The binder covers a long stretch of surface on an EF-hand domain-containing protein from Neoheterodontei, running from charged loops, across an exposed tryptophan, to a helix near the C-terminal end. It is a 73-residue minibinder with two helices. All structures here are computed, and each substitution's effect is inferred from a prediction of the interface, not measured.

Target: MARKVPDDVQKVFDKYTVNFVRRLNKDTALEMLAKEFKLEGARAELMFEMFDKDRNNILSAWEFYLFYASFGYEANAYLDKYEALQGGSGSADVAGAWDFLKGLKTLSGRPFEDDELETTMKSIMGEEKVLDQKRFIELISRIKLTRN

Starting binder: QSLEDVLEEYFADIKNYKRRVKFGVRQYEEVGAQGGNKAAARRMIRILREYERDFLAFMREQIRELREAIRRQ

This is the structural model for those sequences.
């Protein structure tokens, strides 16, 4: 049975692994993000933090796949969009974010339905109605990582 | 770091991932419980569990490969 992680994605990650250990420490992960995805400085730190789900300063092959499938080569463009939407306030305009998020496609190439996006936004933001950068990143990943 | 230690870390990764899925499921259940769209919440939970299955399949293959490497050292 074929793995869920595509071979070409795994090959990118494996350029940086040692002795078949499919985990990267933080310094190596930041090198990979810079070299392969042009993510540097604070943006690379943020992406590493968001995908280091166990907060152990290690990026697993699965966590890399989640990054690749959701942000990948579009990462800088999505972060540029957040910065435009928040306009220096620290919180994105929710209506503008909605319009952007509705333009994203799942892995199968469909947009989220309105009820799916509303439910996902409520799950992440709860009652606070603050859409900071980390929540924006999480919303993108939940849409882009949906298979169907 | 020994390959045997890495194998133990892979099992810890599985345990931690299952915990995170459980938390994500509860987040969606809370949306439904607080008057949100219950059908949409159930659909999002199903999507999350599909990813859990994909992760577990990936980890089984990684563990198999690592055990082979341990056997050959």
């Amino acid at each position: 049975m074929a793995r869920k992680v595509p071979d070409d994605v795994q090959k990118v990650f494996d350029k940086y692994t040692v002795n078949f250990v499919r985990r990267l420490n933080k310094d190596t992960a930041l090198e990979m993000l810079a070299k392969e995805f042009k993510l540097e400085g604070a943006r690379a730190e943020l992406m590493f933090e968001m995908f280091d789900k166990d907060r152990n300063n290690i990026l697993s092959a699965w966590e890399f796949y989640l990054f690749y499938a959701s942000f990948g080569y579009e990462a800088n463009a999505y972060l540029d969009k957040y910065e435009a939407l928040q306009g220096g306030s620290g919180s994105a305009d929710v209506a503008g974010a909605w319009d952007f998020l509705k333009g994203l496609k799942t892995l199968s190439g469909r947009p989220f339905e309105d009820d799916e996006l509303e439910t996902t936004m409520k799950s992440i933001m709860g009652e606070e109605k603050v859409l900071d950068q980390k929540r924006f990143i999480e919303l993108i990943s939940r849409i882009k990582l949906t298979r169907n | 770091q020994s390959l045997e230690d890495v194998l133990e870390e892979y099992f810890a990764d599985i345990k931690n991932y299952k915990r995170r899925v459980k938390f994500g499921v509860r987040q969606y259940e809370e949306v439904g419980a607080q008057g949100g769209n219950k059908a949409a919440a159930r659909r999002m939970i199903r999507i999350l569990r599909e990813y859990e299955r994909d992760f577990l399949a990936f980890m089984r293959e990684q563990i198999r490969e690592l055990r082979e490497a341990i056997r050959r050292q």

Each trial modifies the reference, meaning the best design so far, and is compared with it. Substitutions are always in the binder.

## Trial 1: Y10W

Tyr10, in the binder's first helix, lies against the target's Arg23 and hydrogen-bonds to the backbone of Arg22. Y10W ranks far lower. Tryptophan still meets Arg23, but the hydrogen bond disappears, as does the contact between binder Val6 and target Val21. The larger ring probably fits this edge poorly.

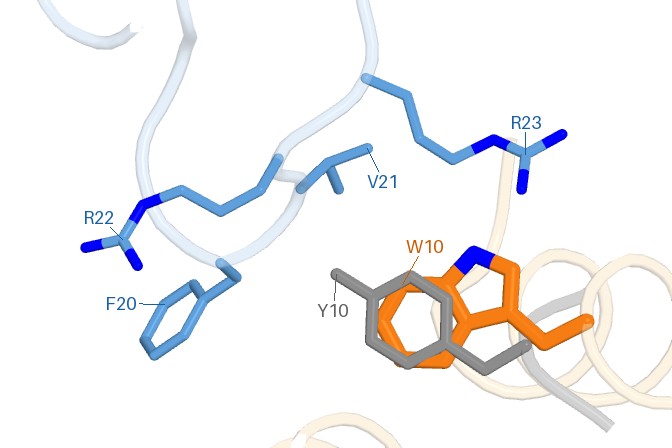
Y10W beside target Val21, Arg22 and Arg23, with the old side chain gray, the new one orange and target residues blue. In every panel, a dashed line is a polar contact in that particular model; the text goes by what most predictions agree on, which may be fewer bonds.

## Trial 2: D13I

Asp13, a turn further along, forms a salt bridge with the target's Arg23 while sitting near its like-charged Asp54. With D13I, the modelled interaction gets weaker. Isoleucine only grazes target Asp54 and Asn56, so the salt bridge was probably worth more than relief from the repulsion.

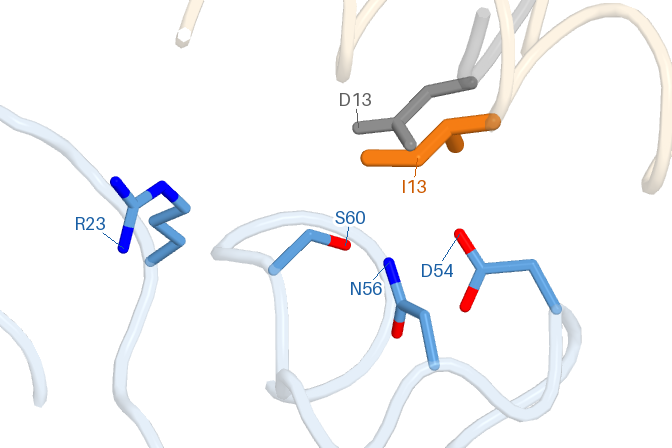
D13I with target Arg23, Asp54, Asn56 and Ser60.

## Trial 3: L3F+V31M

At opposite ends of the first helix, Leu3 brushes the target's Asn19 and Val21, and Val31 rests on its Lys122 and Ser123. The pair is computed to be unfavorable. Phe3 now lies against Val21 and Met31 also reaches Thr119, but the binder's hydrogen bonds to Arg22 are lost. Added bulk may shift the helix, though either substitution could be responsible.

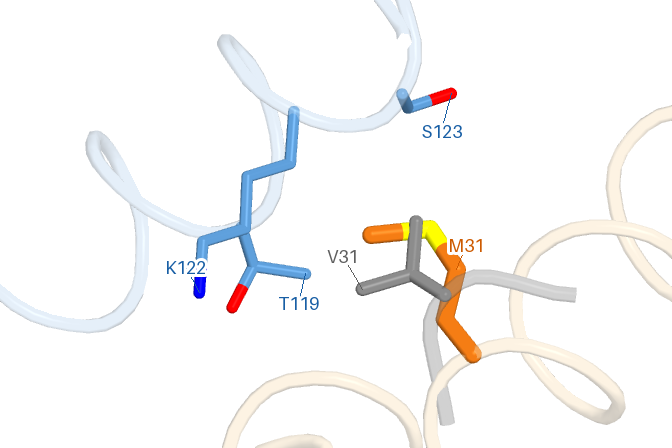
V31M with target Thr119, Lys122 and Ser123.

## Trial 4: N16D+F55Y

Asn16 makes only glancing contact with the target's Asp54, while Phe55, in the second helix, leans on target Trp62. This combination comes out behind in the prediction. Tyr55 keeps the tryptophan contact, and Asp16 presses a negative charge against Asp54. Repulsion is a plausible cause, but the pairing does not isolate it.

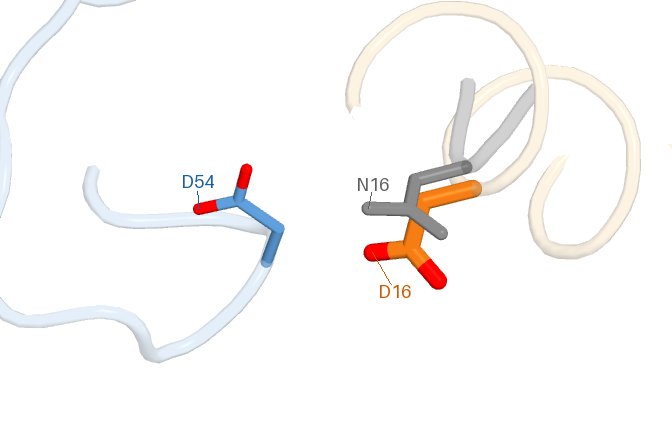
N16D next to target Asp54.

## Trial 5: R20H

Arg20, midway along the first helix, lies against the target's Lys53 and forms a salt bridge with its Asp54. R20H ranks lower. Histidine stays on Lys53 and hydrogen-bonds to its backbone, but this shorter, mostly neutral side chain apparently cannot make up for losing the link to Asp54.

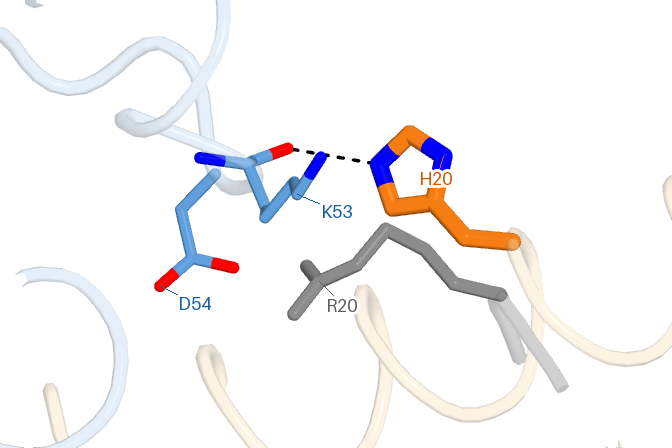
R20H with target Lys53 and Asp54.

## Trial 6: D13N+Q62A

Asp13 pairs with the target's Arg23, and Gln62, in the second helix, hydrogen-bonds to its Arg22. Changing both weakens the modelled interaction. Asn13 just skims target Asp54, Ser60 and Glu63, and Ala62 has no consistent partner. Losing the Arg23 salt bridge would echo D13I, although Q62A may contribute.

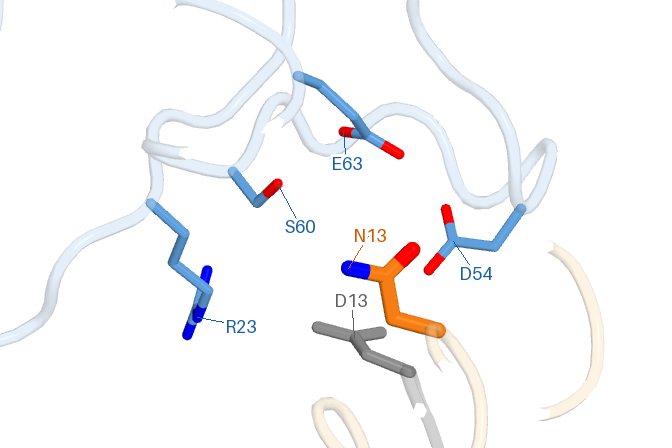
D13N among target Arg23, Asp54, Ser60 and Glu63.

## Trial 7: Y51L

Tyr51, in the middle of the second helix, fits against the target's Trp62 and Leu145 and hydrogen-bonds to the Leu145 backbone. Y51L is computed to be strongly unfavorable. The binder can no longer be placed reliably, so there are no new contacts to read. Leucine is hydrophobic, but lacks the reach, flat ring and hydroxyl that probably anchor this spot.

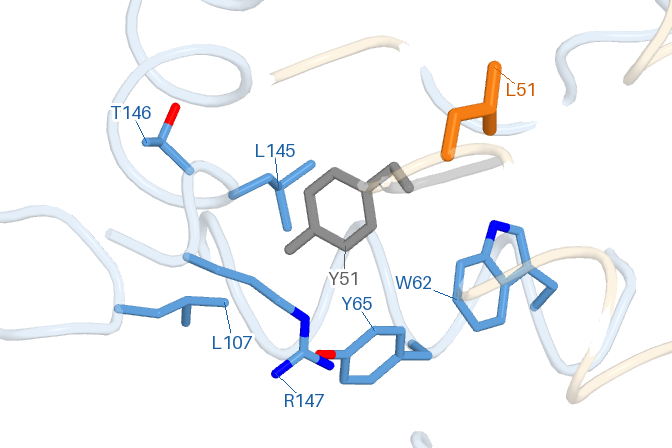
Y51L overlaid on the earlier design's pose, near target Trp62, Tyr65, Leu145 and Thr146.

## Trial 8: Y10Q

Glutamine replaces Tyr10, which touches the target's Arg23 and the Arg22 backbone. The variant falls far behind in the prediction. Gln10 hardly reaches Arg23 and makes no backbone hydrogen bond. A flexible polar side chain seems a poor replacement for a rigid ring that can lie along an arginine.

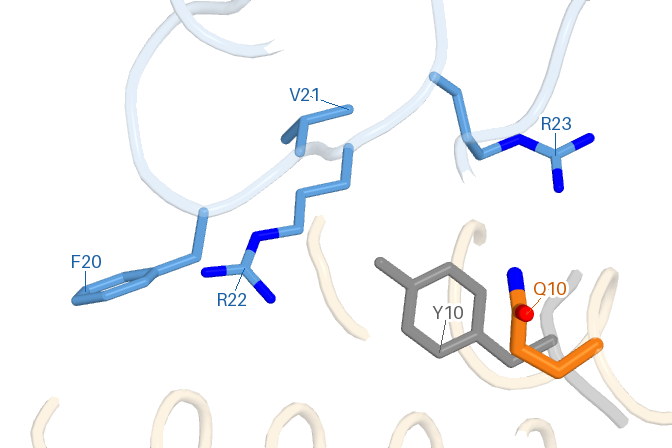
Y10Q with target Phe20, Val21, Arg22 and Arg23.

## Trial 9: R20E

R20E reverses the charge of the binder residue that contacts target Lys53 and Asp54. It ranks lower. Glutamate might have paired with Lys53, yet it only brushes that residue, and the Asp54 salt bridge is gone. Together with R20H, this suggests that engaging Asp54 is the useful job here.

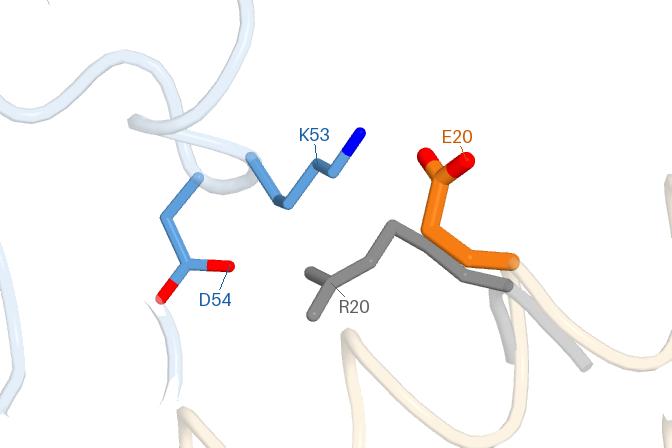
R20E beside target Lys53 and Asp54.

## Trial 10: Y10I

Y10I puts a branched hydrophobic residue where tyrosine meets the target's Arg22 and Arg23. The modelled interaction gets weaker. Ile10 scarcely contacts Arg23 and cannot hydrogen-bond through its side chain. With tryptophan, glutamine and isoleucine all behind, tyrosine's particular size and shape seem to matter. The contacts do not explain why isoleucine costs least.

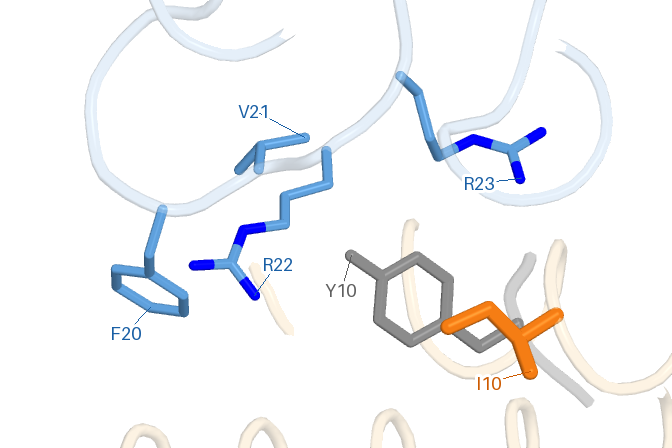
Y10I near target Val21, Arg22 and Arg23.

## Trial 11: L3K+F58Y

Leu3 sits lightly by the target's Asn19 and Val21, while Phe58, in the second helix, nestles among its Val5, Ala61 and Trp62. The result is computed to be unfavorable. Lys3 finds no stable contact, and Tyr58 trades Ala61 for Lys4. The hydroxyl may displace the ring, but L3K could equally carry the cost.

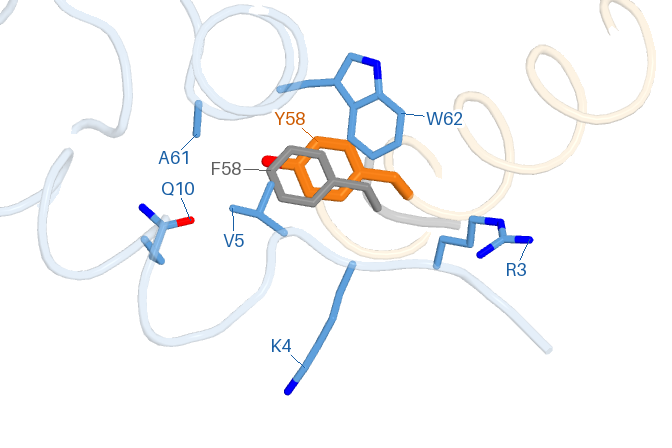
F58Y with target Lys4, Val5, Ala61 and Trp62.

## Trial 12: Y28D+Q62M

Tyr28, late in the first helix, covers the target's Thr119 and Ser123 and hydrogen-bonds to its Arg142. Gln62 hydrogen-bonds to target Arg22. This variant ranks far lower, and no dependable binding arrangement emerges. Replacing a broad ring with a short acid is the likelier cause, since the earlier variant lacking Gln62 still docked, but neither change is tested alone.

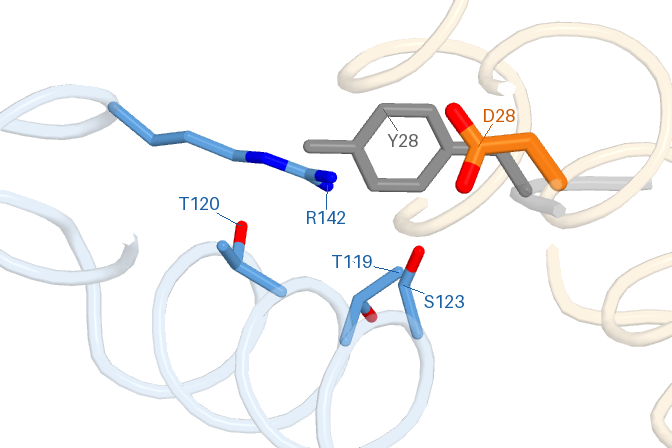
Y28D overlaid on the earlier design's pose, with target Thr119, Thr120, Ser123 and Arg142.

## Trial 13: L3D+F55W

These substitutions replace Leu3, at the fringe by target Asn19 and Val21, and Phe55, on target Trp62. They come out behind in the prediction. Asp3 has no steady partner, and Trp55 touches the same tryptophan without finding anything new. Binder Val6 also leaves Val21. The extra ring area brings no evident benefit, though the blame cannot be divided.

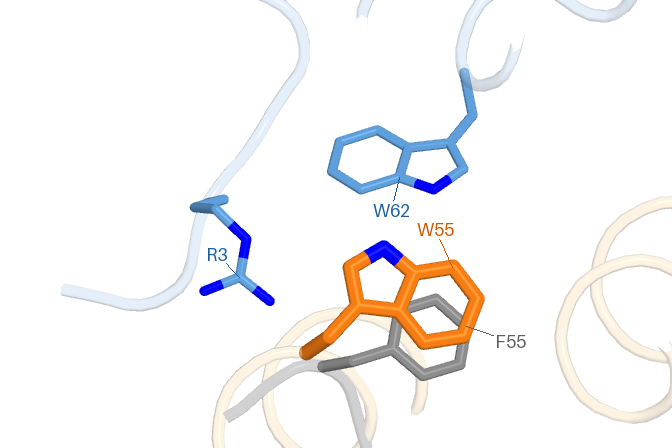
F55W near target Arg3 and Trp62, with the old binder superimposed on the new pose.

## Trial 14: V31P

Val31 sits near the end of the first helix, against the target's Lys122 and Ser123. With V31P, the modelled interaction becomes much weaker. Pro31 makes no lasting contact, and binder Tyr28 loses Thr119, Ser123 and Arg142. Proline cannot donate a backbone hydrogen bond, so it probably distorts the helix that presents both residues.

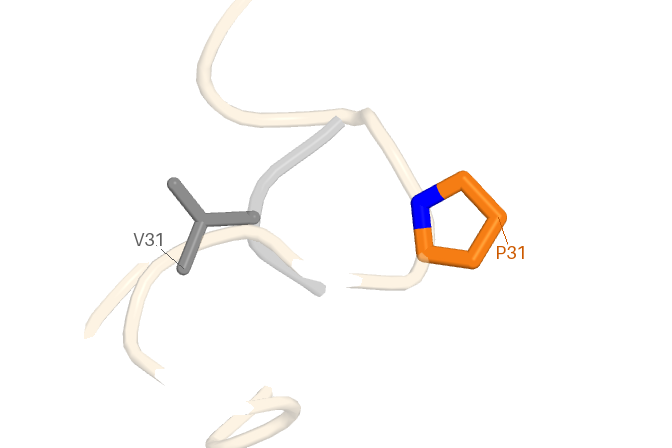
V31P, with the old binder superimposed on the new pose.

## Trial 15: Q27A+E65D

Gln27, in the first helix, grazes the target's Ser123 and Arg142. Glu65, in the second, forms a salt bridge with target Arg22. The pair ranks higher and becomes the reference. Ala27 still brushes Ser123, and Asp65 keeps the salt bridge. Alanine's helix preference or a better placed carboxylate could help, but the contacts change too little to explain the gain or assign it.

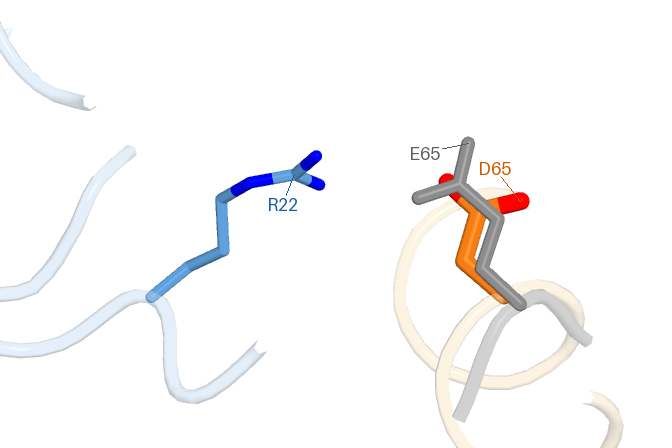
E65D with target Arg22.

## Trial 16: D65R

The newly introduced Asp65 pairs with the target's Arg22. D65R is computed to be unfavorable against the updated reference. Arg65 brings a positive charge close to Arg22, and swapping attraction for repulsion is the likely reason.

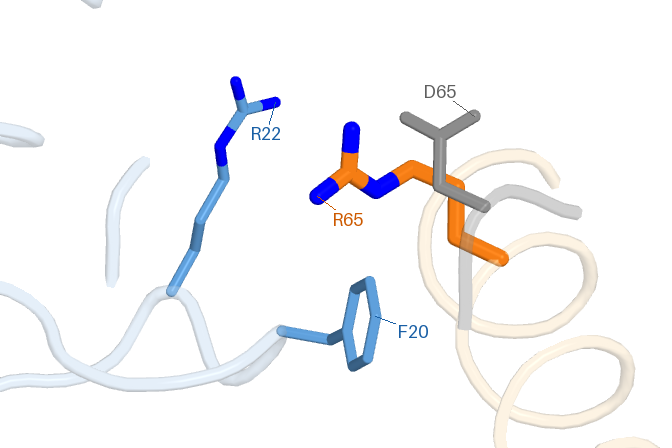
D65R near target Phe20 and Arg22.

## Trial 17: I47T

Ile47, in the second helix, rests against the target's Thr146. I47T comes out ahead in the prediction and is carried forward with Q27A+E65D. Thr47 only lightly touches target Leu145, Thr146 and Arg147, while binder Val31 gains contact with Thr119. A smaller, polar residue may suit this largely polar tail and let neighboring parts settle closer.

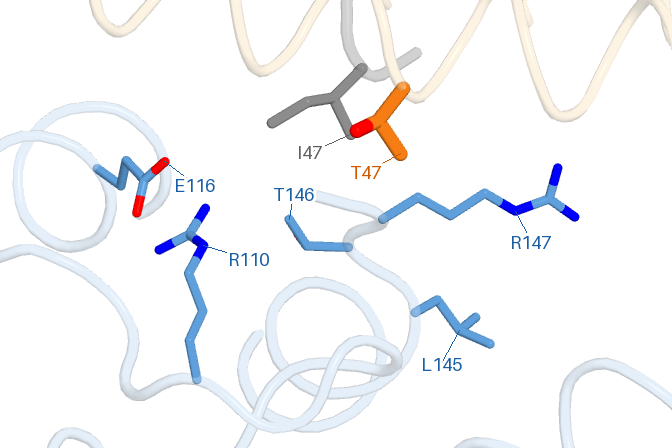
I47T with target Glu116, Leu145, Thr146 and Arg147.

## Trial 18: R20Q+F58E

Arg20 contacts the target's Lys53 and Asp54, and Phe58 sits on its Val5, Ala61 and Trp62. The variant ranks about level, so the reference stays. Gln20 keeps Lys53 and hydrogen-bonds to Asp54. Glu58 forms a salt bridge with target Arg3, hydrogen-bonds to the Lys4 and Val5 backbone, and still touches Trp62. These polar contacts may offset the lost ring, although opposing effects of the two substitutions could also cancel.

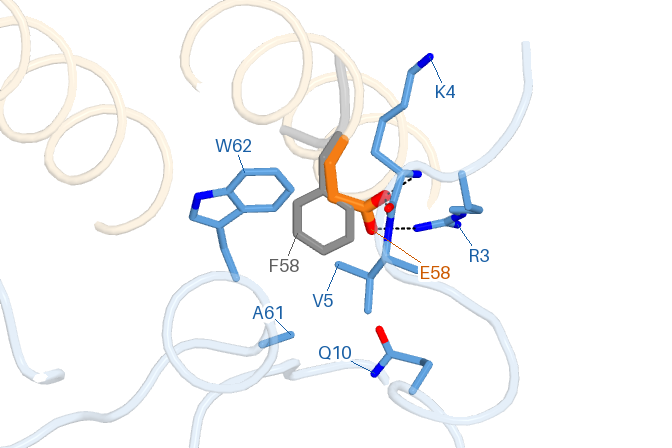
R20Q+F58E, showing F58E with target Arg3, Lys4, Val5 and Trp62.

## What the target wants

The best design is Q27A+I47T+E65D, which ranks far higher than the start and has a confidently predicted interface.

Final binder: QSLEDVLEEYFADIKNYKRRVKFGVRAYEEVGAQGGNKAAARRMIRTLREYERDFLAFMREQIRDLREAIRRQ

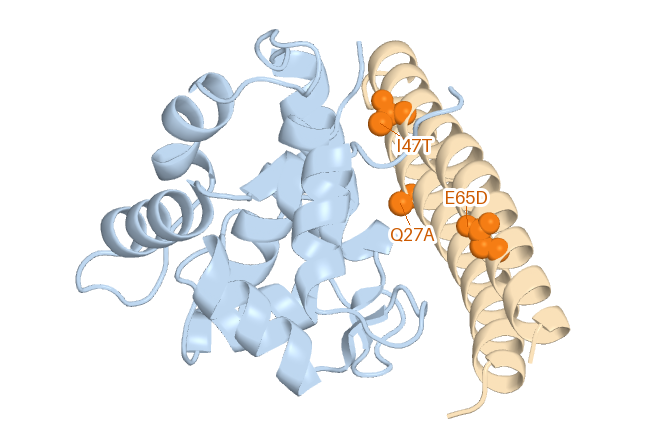
The final complex, with the target pale blue, the binder pale orange and the side chains that differ from the start as orange spheres.

The predictions favor tyrosines spread along the binder: Tyr10 on target Arg23, Tyr51 by target Leu145 and, less cleanly tested, Tyr28 on the target's Thr119 and Ser123. Tyr10 lacks its backbone hydrogen bond in the final model, so its fit may matter more than that bond. Binder Phe55 and Phe58 cover target Trp62, although glutamate at 58 is tolerated alongside R20Q.

Around these rings, the predictions favor complementary polar groups. That means an acid at binder position 13 for target Arg23, and a side chain at 20 that engages target Asp54, as arginine and glutamine do. Aspartate is preferred over arginine at 65, though its salt bridge to target Arg22 is not evident in the final model. Binder Arg43 and Met44 also contact target Glu116, but remain untested.

At the margins, the predictions favor smaller residues: threonine at 47, and alanine at 27 in combination with Asp65. They argue against replacing the interface tyrosines, placing like charges against the target's Asp54 or Arg22, and putting proline in the helix that carries Tyr28 and Val31.